The target is an OmpH family outer membrane protein from the Microgenomates group.

Target sequence: MKRLAVVVLTGLMLASPVMARDATKSGTRREEFKQKLQTVKDERKKKIVERADAKLAEINKRRTDAMTRHLDKMSEILAKVKARGGDTTAAEAAVAEARSAVAAQAAKVYTITITTEDKLKINVGETMKALITDLRNLHEGKIVPARKAVSDAIKSI

Starting minibinder sequence: MSLEEELRESSREYASEALRDKEEPKRLYLEVREELPDKGPGSEEFGEEVLAMHDEMMEIVADP

This is the structural model for those sequences.
């Protein structure tokens, strides 16, 4: 009985739609945003919020695209270091980790949570802050260390 | 060009792309502020957030 209960729980966890639930939760927020935006009576406020929504996605794409291009050039440099007999193991790992983090960031959707029409500035501002904080953490936590590791690999030859 | 010069050039290109986009968050903030002049409890927090965003953009640019 104890083993049967463990197998059932493990099977449910392994077959869990946790990833699908997270995607569904993101889709639900997009639907709520669209519905709540239609309740905004002031057309100027609605247009600014619509522009803010689009701009958050544009900023995230441009910043992650720039990071990806930088990492691509780091990989090209590491190929040259390796061809010259250098040990690139640590730098390749750091670049790969950074690529994974940048891909995860690029996939994020920053959806403004609209509460009431008189709090739209706060709603937009909180979402902008989340995006900028995430991009800063990605730069400092992944891009800078990857560049450092590439620099160290260059200096080793 | 040495490999160190290639890395520095890549860092400069990365920083230059960030500089091209530094104005967009500022324009968005100015638009939000101009058109959504809420005076609720979060208005001061939003102002602080815009200042922090500007500082973060400058830090991103300064660290190629």
């Amino acid at each position: 009985m104890k083993r049967l209960a463990v197998v059932v729980l493990t099977g449910l966890m392994l077959a869990s739609p946790v990833m699908a639930r997270d995607a569904t939760k993101s889709g639900t927020r997009r639907e709520e945003f669209k519905q709540k935006l239609q309740t905004v009576k002031d057309e100027r406020k609605k247009k600014i919020v619509e522009r803010a929504d689009a701009k958050l996605a544009e900023i995230n794409k441009r910043r992650t695209d720039a990071m990806t291009r930088h990492l691509d050039k780091m990989s090209e440099i590491l190929a040259k270091v390796k061809a010259r007999g250098g040990d690139t193991t640590a730098a390749e790992a750091a670049v790969a980790e950074a690529r994974s983090a940048v891909a995860a960031q690029a996939a994020k959707v920053y959806t403004i949570t609209i509460t009431t029409e008189d709090k739209l500035k706060i709603n937009v501002g909180e979402t902008m802050k989340a995006l900028i904080t995430d991009l800063r953490n990605l730069h400092e936590g992944k891009i800078v260390p990857a560049r450092k590791a590439v620099s160290d690999a260059i200096k080793s030859i | 060009m040495s490999l160190e010069e290639e890395l520095r050039e890549s860092s400069r290109e990365y920083a230059s792309e960030a500089l091209r986009d530094k104005e967009e968050p500022k324009r968005l903030y100015l638009e939000v502020r101009e058109e959504l002049p809420d005076k609720g409890p979060g208005s001061e927090e939003f102002g602080e957030e815009v200042l922090a965003m500007h500082d973060e953009m400058m830090e991103i640019v300064a660290d190629p």

All structures and binding changes here come from a computational model's assessment of each variant's interface, and none was measured.

The first step, L7E, was predicted to weaken binding greatly. In the binder's first helix, Leu7 had rested against the target's Ile77, Arg147, Val150, Ser151 and Ile154. With glutamate there, the binder could not be placed reliably, probably because a charge is costly to bury in this largely nonpolar patch. The starting design remained the parent sequence.

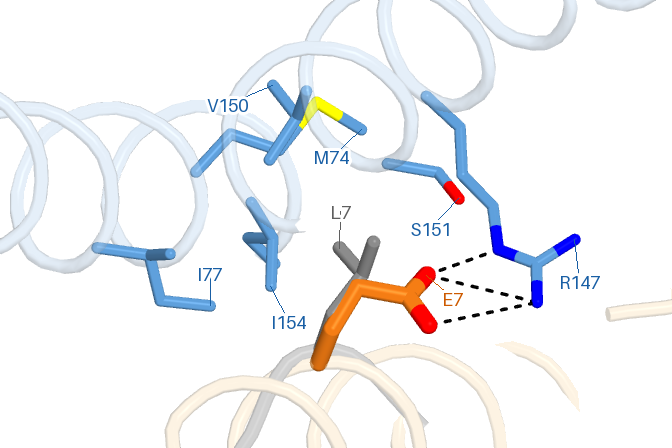
L7E near target Ile77, Arg147, Val150 and Ile154, with the old side chain gray, the new one orange and target residues blue. Each close-up shows one of several predicted models, with close polar atoms joined by dashes; only those that persist from model to model count as bonds in the text.

The swap K22F was predicted to strengthen binding and was kept. Lys22, in the first helix, had no consistent partner, whereas Phe22 lay against target Arg63 and Ile132. Binder Asp21 also gained a salt bridge to Arg63. Adding nonpolar surface and removing a positive charge near that arginine may both have helped.

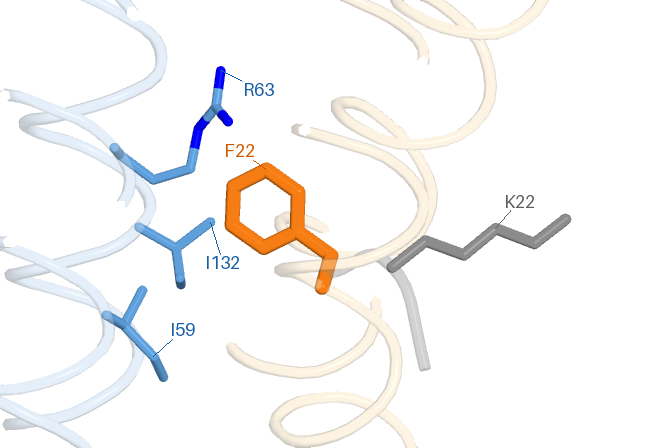
K22F with target Ile59, Arg63 and Ile132.

Together, L7F, V50L and E56K left predicted binding about the same and were not kept. Phe7 retained the leucine's partners and added target His70, suggesting that this patch accepts a larger hydrophobic residue. In the second helix, Leu50 made fuller contact with target Ile132, while Lys56 gave up a salt bridge to target Arg136. Gains and losses may have cancelled.

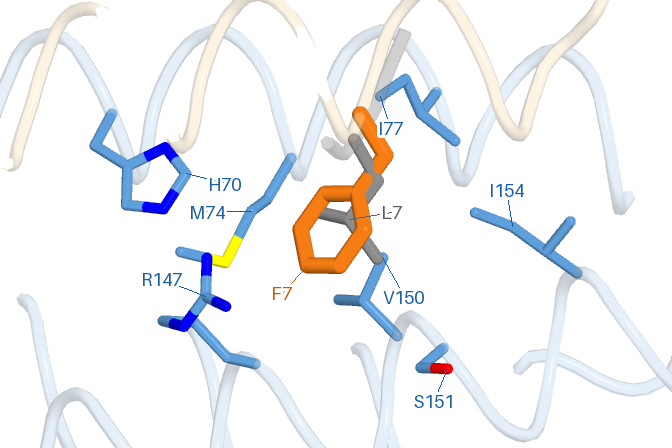
L7F among target His70, Ile77, Arg147, Val150 and Ile154.

A step combining S11P, D21E and E24D was predicted to impair binding severely and was discarded. In the parent sequence, Ser11 had hydrogen-bonded to target Arg147, Asp21 had paired with target Arg62 and Arg63, and Glu24 had touched target Lys55. The variant gave no dependable model of the complex. Proline disrupting the first helix is a likely cause, though the swaps were not tested separately.

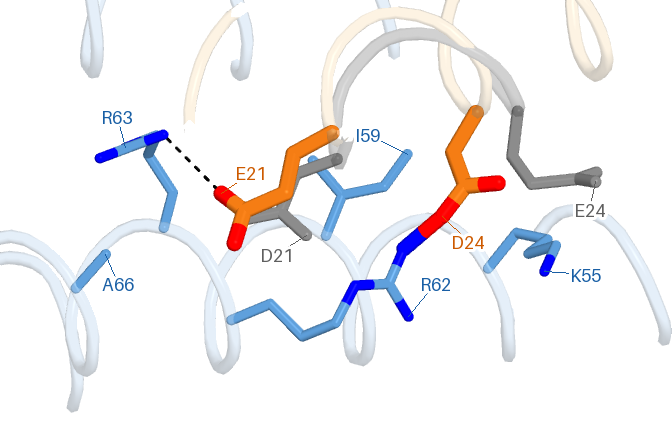
D21E and E24D with target Lys55, Ile59, Arg62 and Arg63.

P37A made little difference to predicted binding. The binder's loop proline had leaned on target Lys45 and Asp118, while alanine only grazed target Lys121, so those contacts seemed to matter little. The parent sequence kept Pro37.

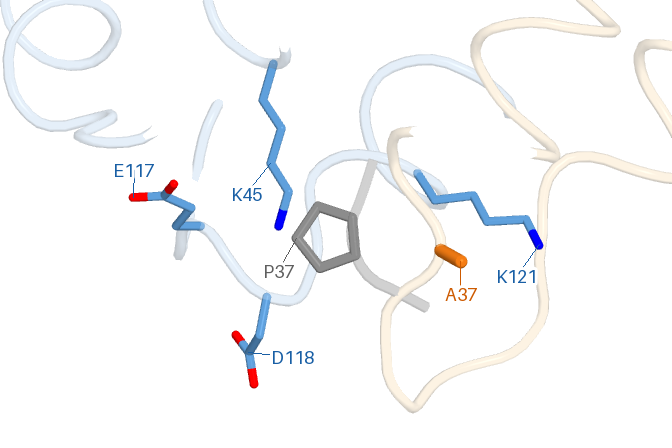
P37A near target Lys45, Asp118 and Lys121.

With L36E, G40V and M57L, predicted binding was essentially unchanged, and none was carried forward. In the loop, Leu36 had nestled among target Lys45, Ile48, Leu120 and Lys121, but Glu36 merely brushed Lys121, and Val40 found no lasting partner. Position 57 in the second helix lost its contact with target His139. The contacts do not explain why these losses were tolerated.

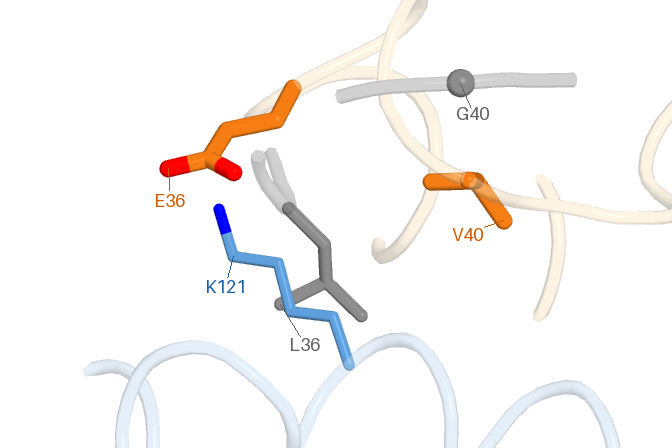
L36E and G40V near target Lys121, with the old binder laid onto the new pose.

The swaps E17D, E45K and I60A had no clear effect on predicted binding and were set aside. The shorter Asp17 lost a salt bridge to target Arg69, and Lys45 lacked the glutamate's contact with target Lys129. Near the binder's C-terminus, Ala60 gained a backbone hydrogen bond to target His139, which may have offset these losses.

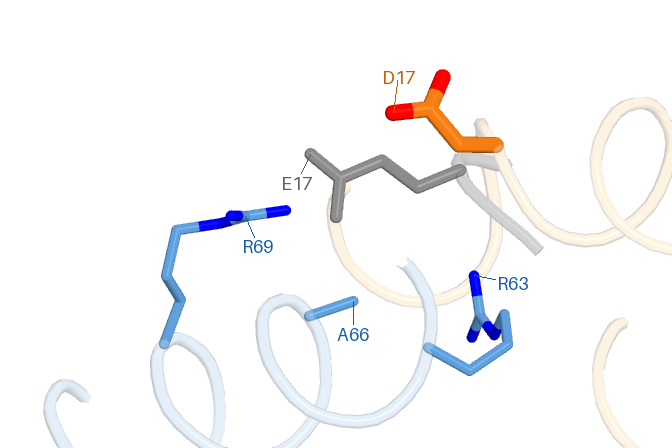
E17D with target Arg63, Ala66 and Arg69.

H54I was predicted to improve binding and entered the parent sequence. His54 in the second helix had made no stable contact, whereas Ile54 settled against target Ile132. Pairing two branched nonpolar side chains plausibly covered this hydrophobic spot better, even though binder Phe46 lost touch with target Met128 and Ile132.

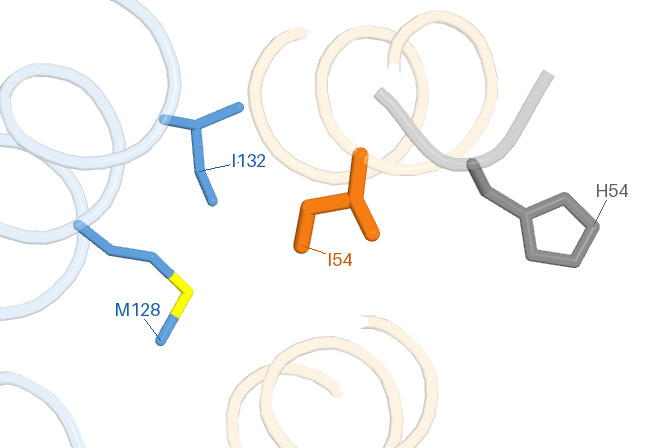
H54I beside target Met128 and Ile132, with the old binder superimposed on the new pose.

Next came G47D, which was predicted to strengthen binding and was retained. Gly47 in the second helix had offered the target no side chain. Aspartate formed a salt bridge with target Lys121, and binder Asp38 gained one with target Lys119. Negative charge appeared to suit this lysine-rich stretch.

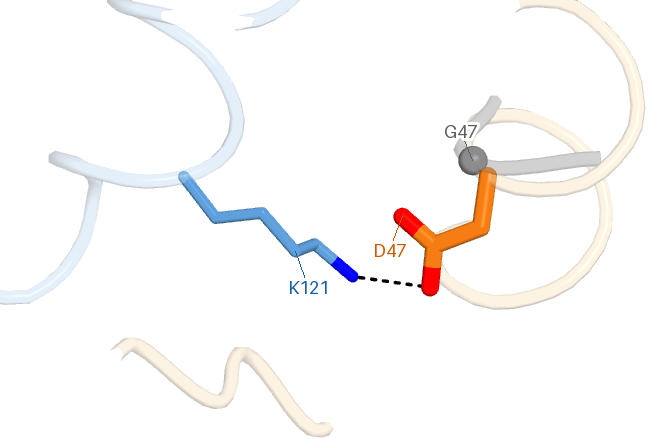
G47D beside target Lys121.

D21M was predicted to weaken binding, so Asp21 stayed. Methionine still lay along target Arg62 and Arg63 and also reached Ile59, but it could not replace the aspartate's salt bridge to Arg63. Binder Phe22 lost contact with that arginine too. The charge pair was probably worth more than the added packing.

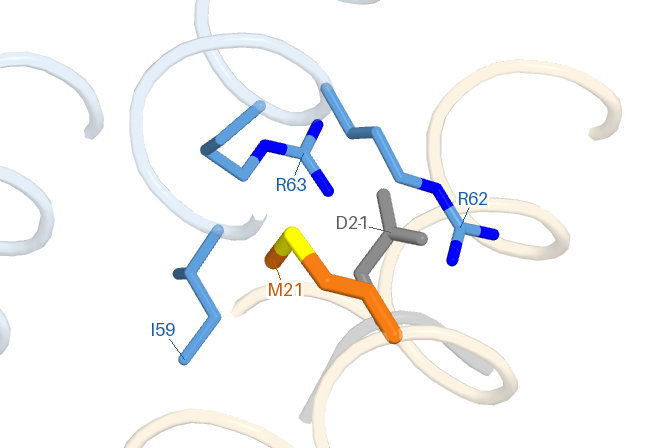
D21M with target Ile59, Arg62 and Arg63.

Made together, E5D, Y29F and S43G were predicted to impair binding and were dropped. Binder position 5 had no regular partner before or after. Phe29 kept the tyrosine's contacts with target Gly125 and Met128 and added Lys121. Gly43 preserved a backbone hydrogen bond to that lysine but lost the one from the serine side chain. This loss, or glycine loosening the second helix, could be responsible, but no swap was isolated.

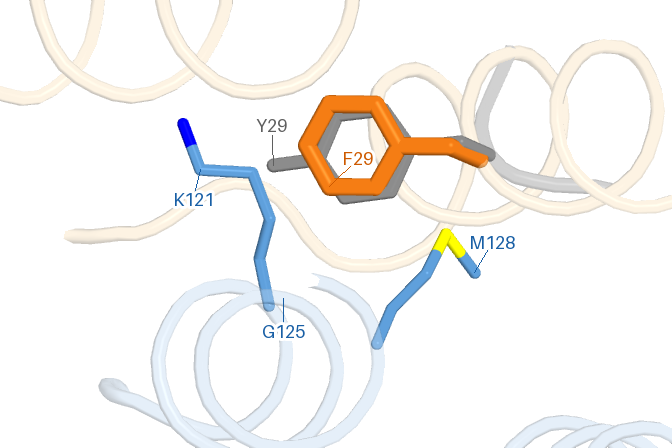
Y29F with target Lys121, Gly125 and Met128.

Predicted binding held steady with E35A, which was not adopted. At the end of the first helix, Glu35 had formed a salt bridge with target Arg44 and rested on Ile48, and alanine scarcely reached either. This peripheral charge pair apparently contributed little.

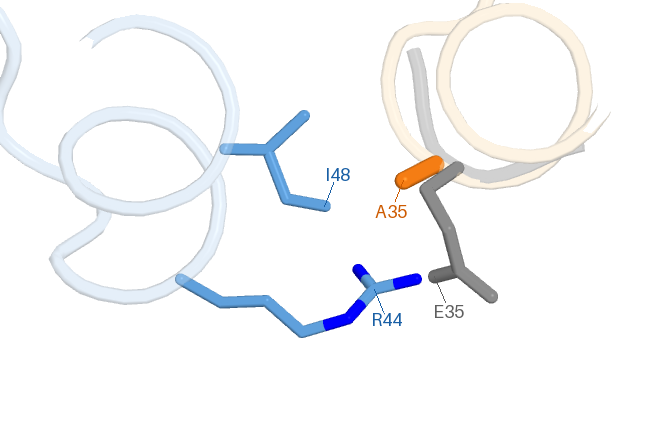
E35A near target Arg44 and Ile48.

The swap D21W was predicted to weaken binding and was rejected. Tryptophan lay against target Glu58 and Arg62, losing both the packing and the salt bridge that aspartate had made with Arg63. As with methionine, a larger neutral side chain seemed a poor substitute for an acid facing two arginines.

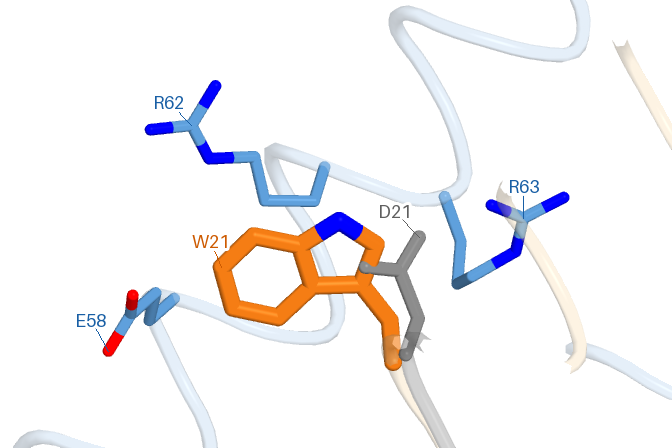
D21W with target Glu58, Arg62 and Arg63.

F46Y was predicted neither to improve nor to impair binding appreciably, and Phe46 stayed in the second helix. Both rings sat against target Ile122, Gly125, Glu126 and Lys129. Tyrosine added hydrogen bonding to Glu126, while binder Asp38 lost its salt bridge to target Lys119. That trade, or competition from water, may explain the lack of gain.

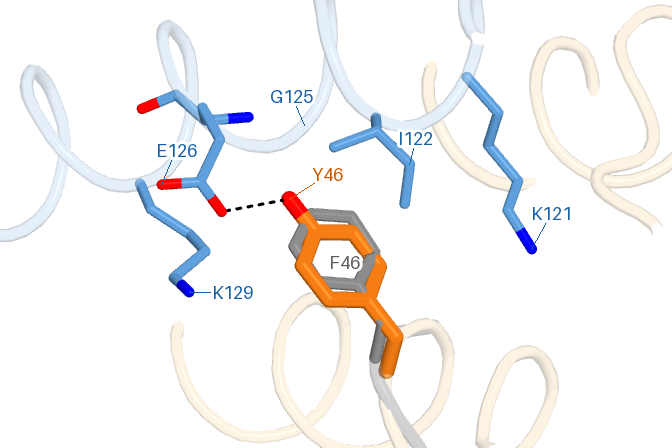
F46Y among target Ile122, Gly125, Glu126 and Lys129.

A step with E6L, P25L and P64V was predicted to improve binding, and all three joined the parent sequence. Leu6 stayed against target Ile77 but gave up a salt bridge to Lys80. Leu25 kept contact with target Ile59 and lost Met128, while the terminal Val64, like the proline before it, only skimmed target Arg147. These contacts do not account for the gain. Removing a proline from within the first helix may have steadied it, though no single swap can be credited.

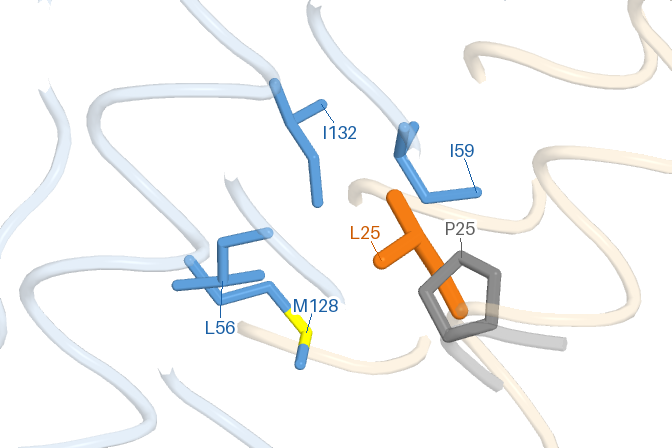
P25L with target Leu56, Ile59, Met128 and Ile132.

The combination of V32M, D38Y and E49W left predicted binding much as it was and was not kept. Met32 held on to target Val124 but lost Lys121. Tyr38 in the loop traded a salt bridge with target Lys119 for packing against Lys119 and Ile122, and Trp49 made a similar trade at target Lys129. Aromatic contact may have roughly compensated for the lost charge pairs.

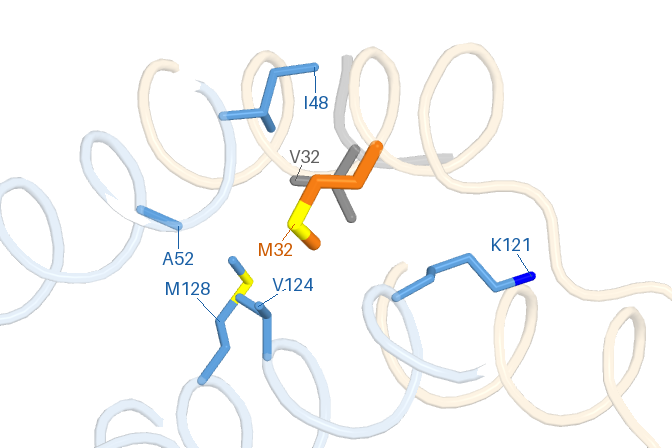
V32M near target Ile48, Ala52, Lys121 and Val124.

The best design overall carried E6L, K22F, P25L, G47D, H54I and P64V, which together were predicted to strengthen binding greatly over the start.

Final sequence: MSLEELLRESSREYASEALRDFEELKRLYLEVREELPDKGPGSEEFDEEVLAMIDEMMEIVADV

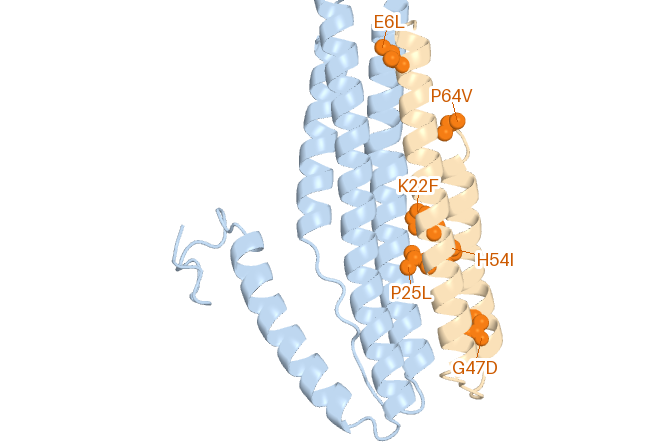
The whole final complex, with the target pale blue, the binder pale orange and side chains that differ from the start as orange spheres.

For this target, the predictions favored two helices with nonpolar contacts flanked by acidic residues. On the binder's first helix, position 7 called for a hydrophobic side chain against target Ile77, Val150 and Ile154. Binder Tyr14, never varied, sat among target Met67, His70, His139 and Ile143. Phenylalanine at binder position 22 and isoleucine at 54 suited the patch around target Ile132 and Leu135. Aspartate was favored at position 21, facing target Arg62 and Arg63, and at 47, facing target Lys121.

The predictions argued against an acid at binder position 7 and a bulky neutral residue at 21. Less certainly, since the swaps came in groups, they favored keeping proline out of the first helix and retaining Tyr29 and Ser43. Steps that altered binder positions 35 to 40 changed predicted binding little, suggesting more freedom in and beside the connecting loop.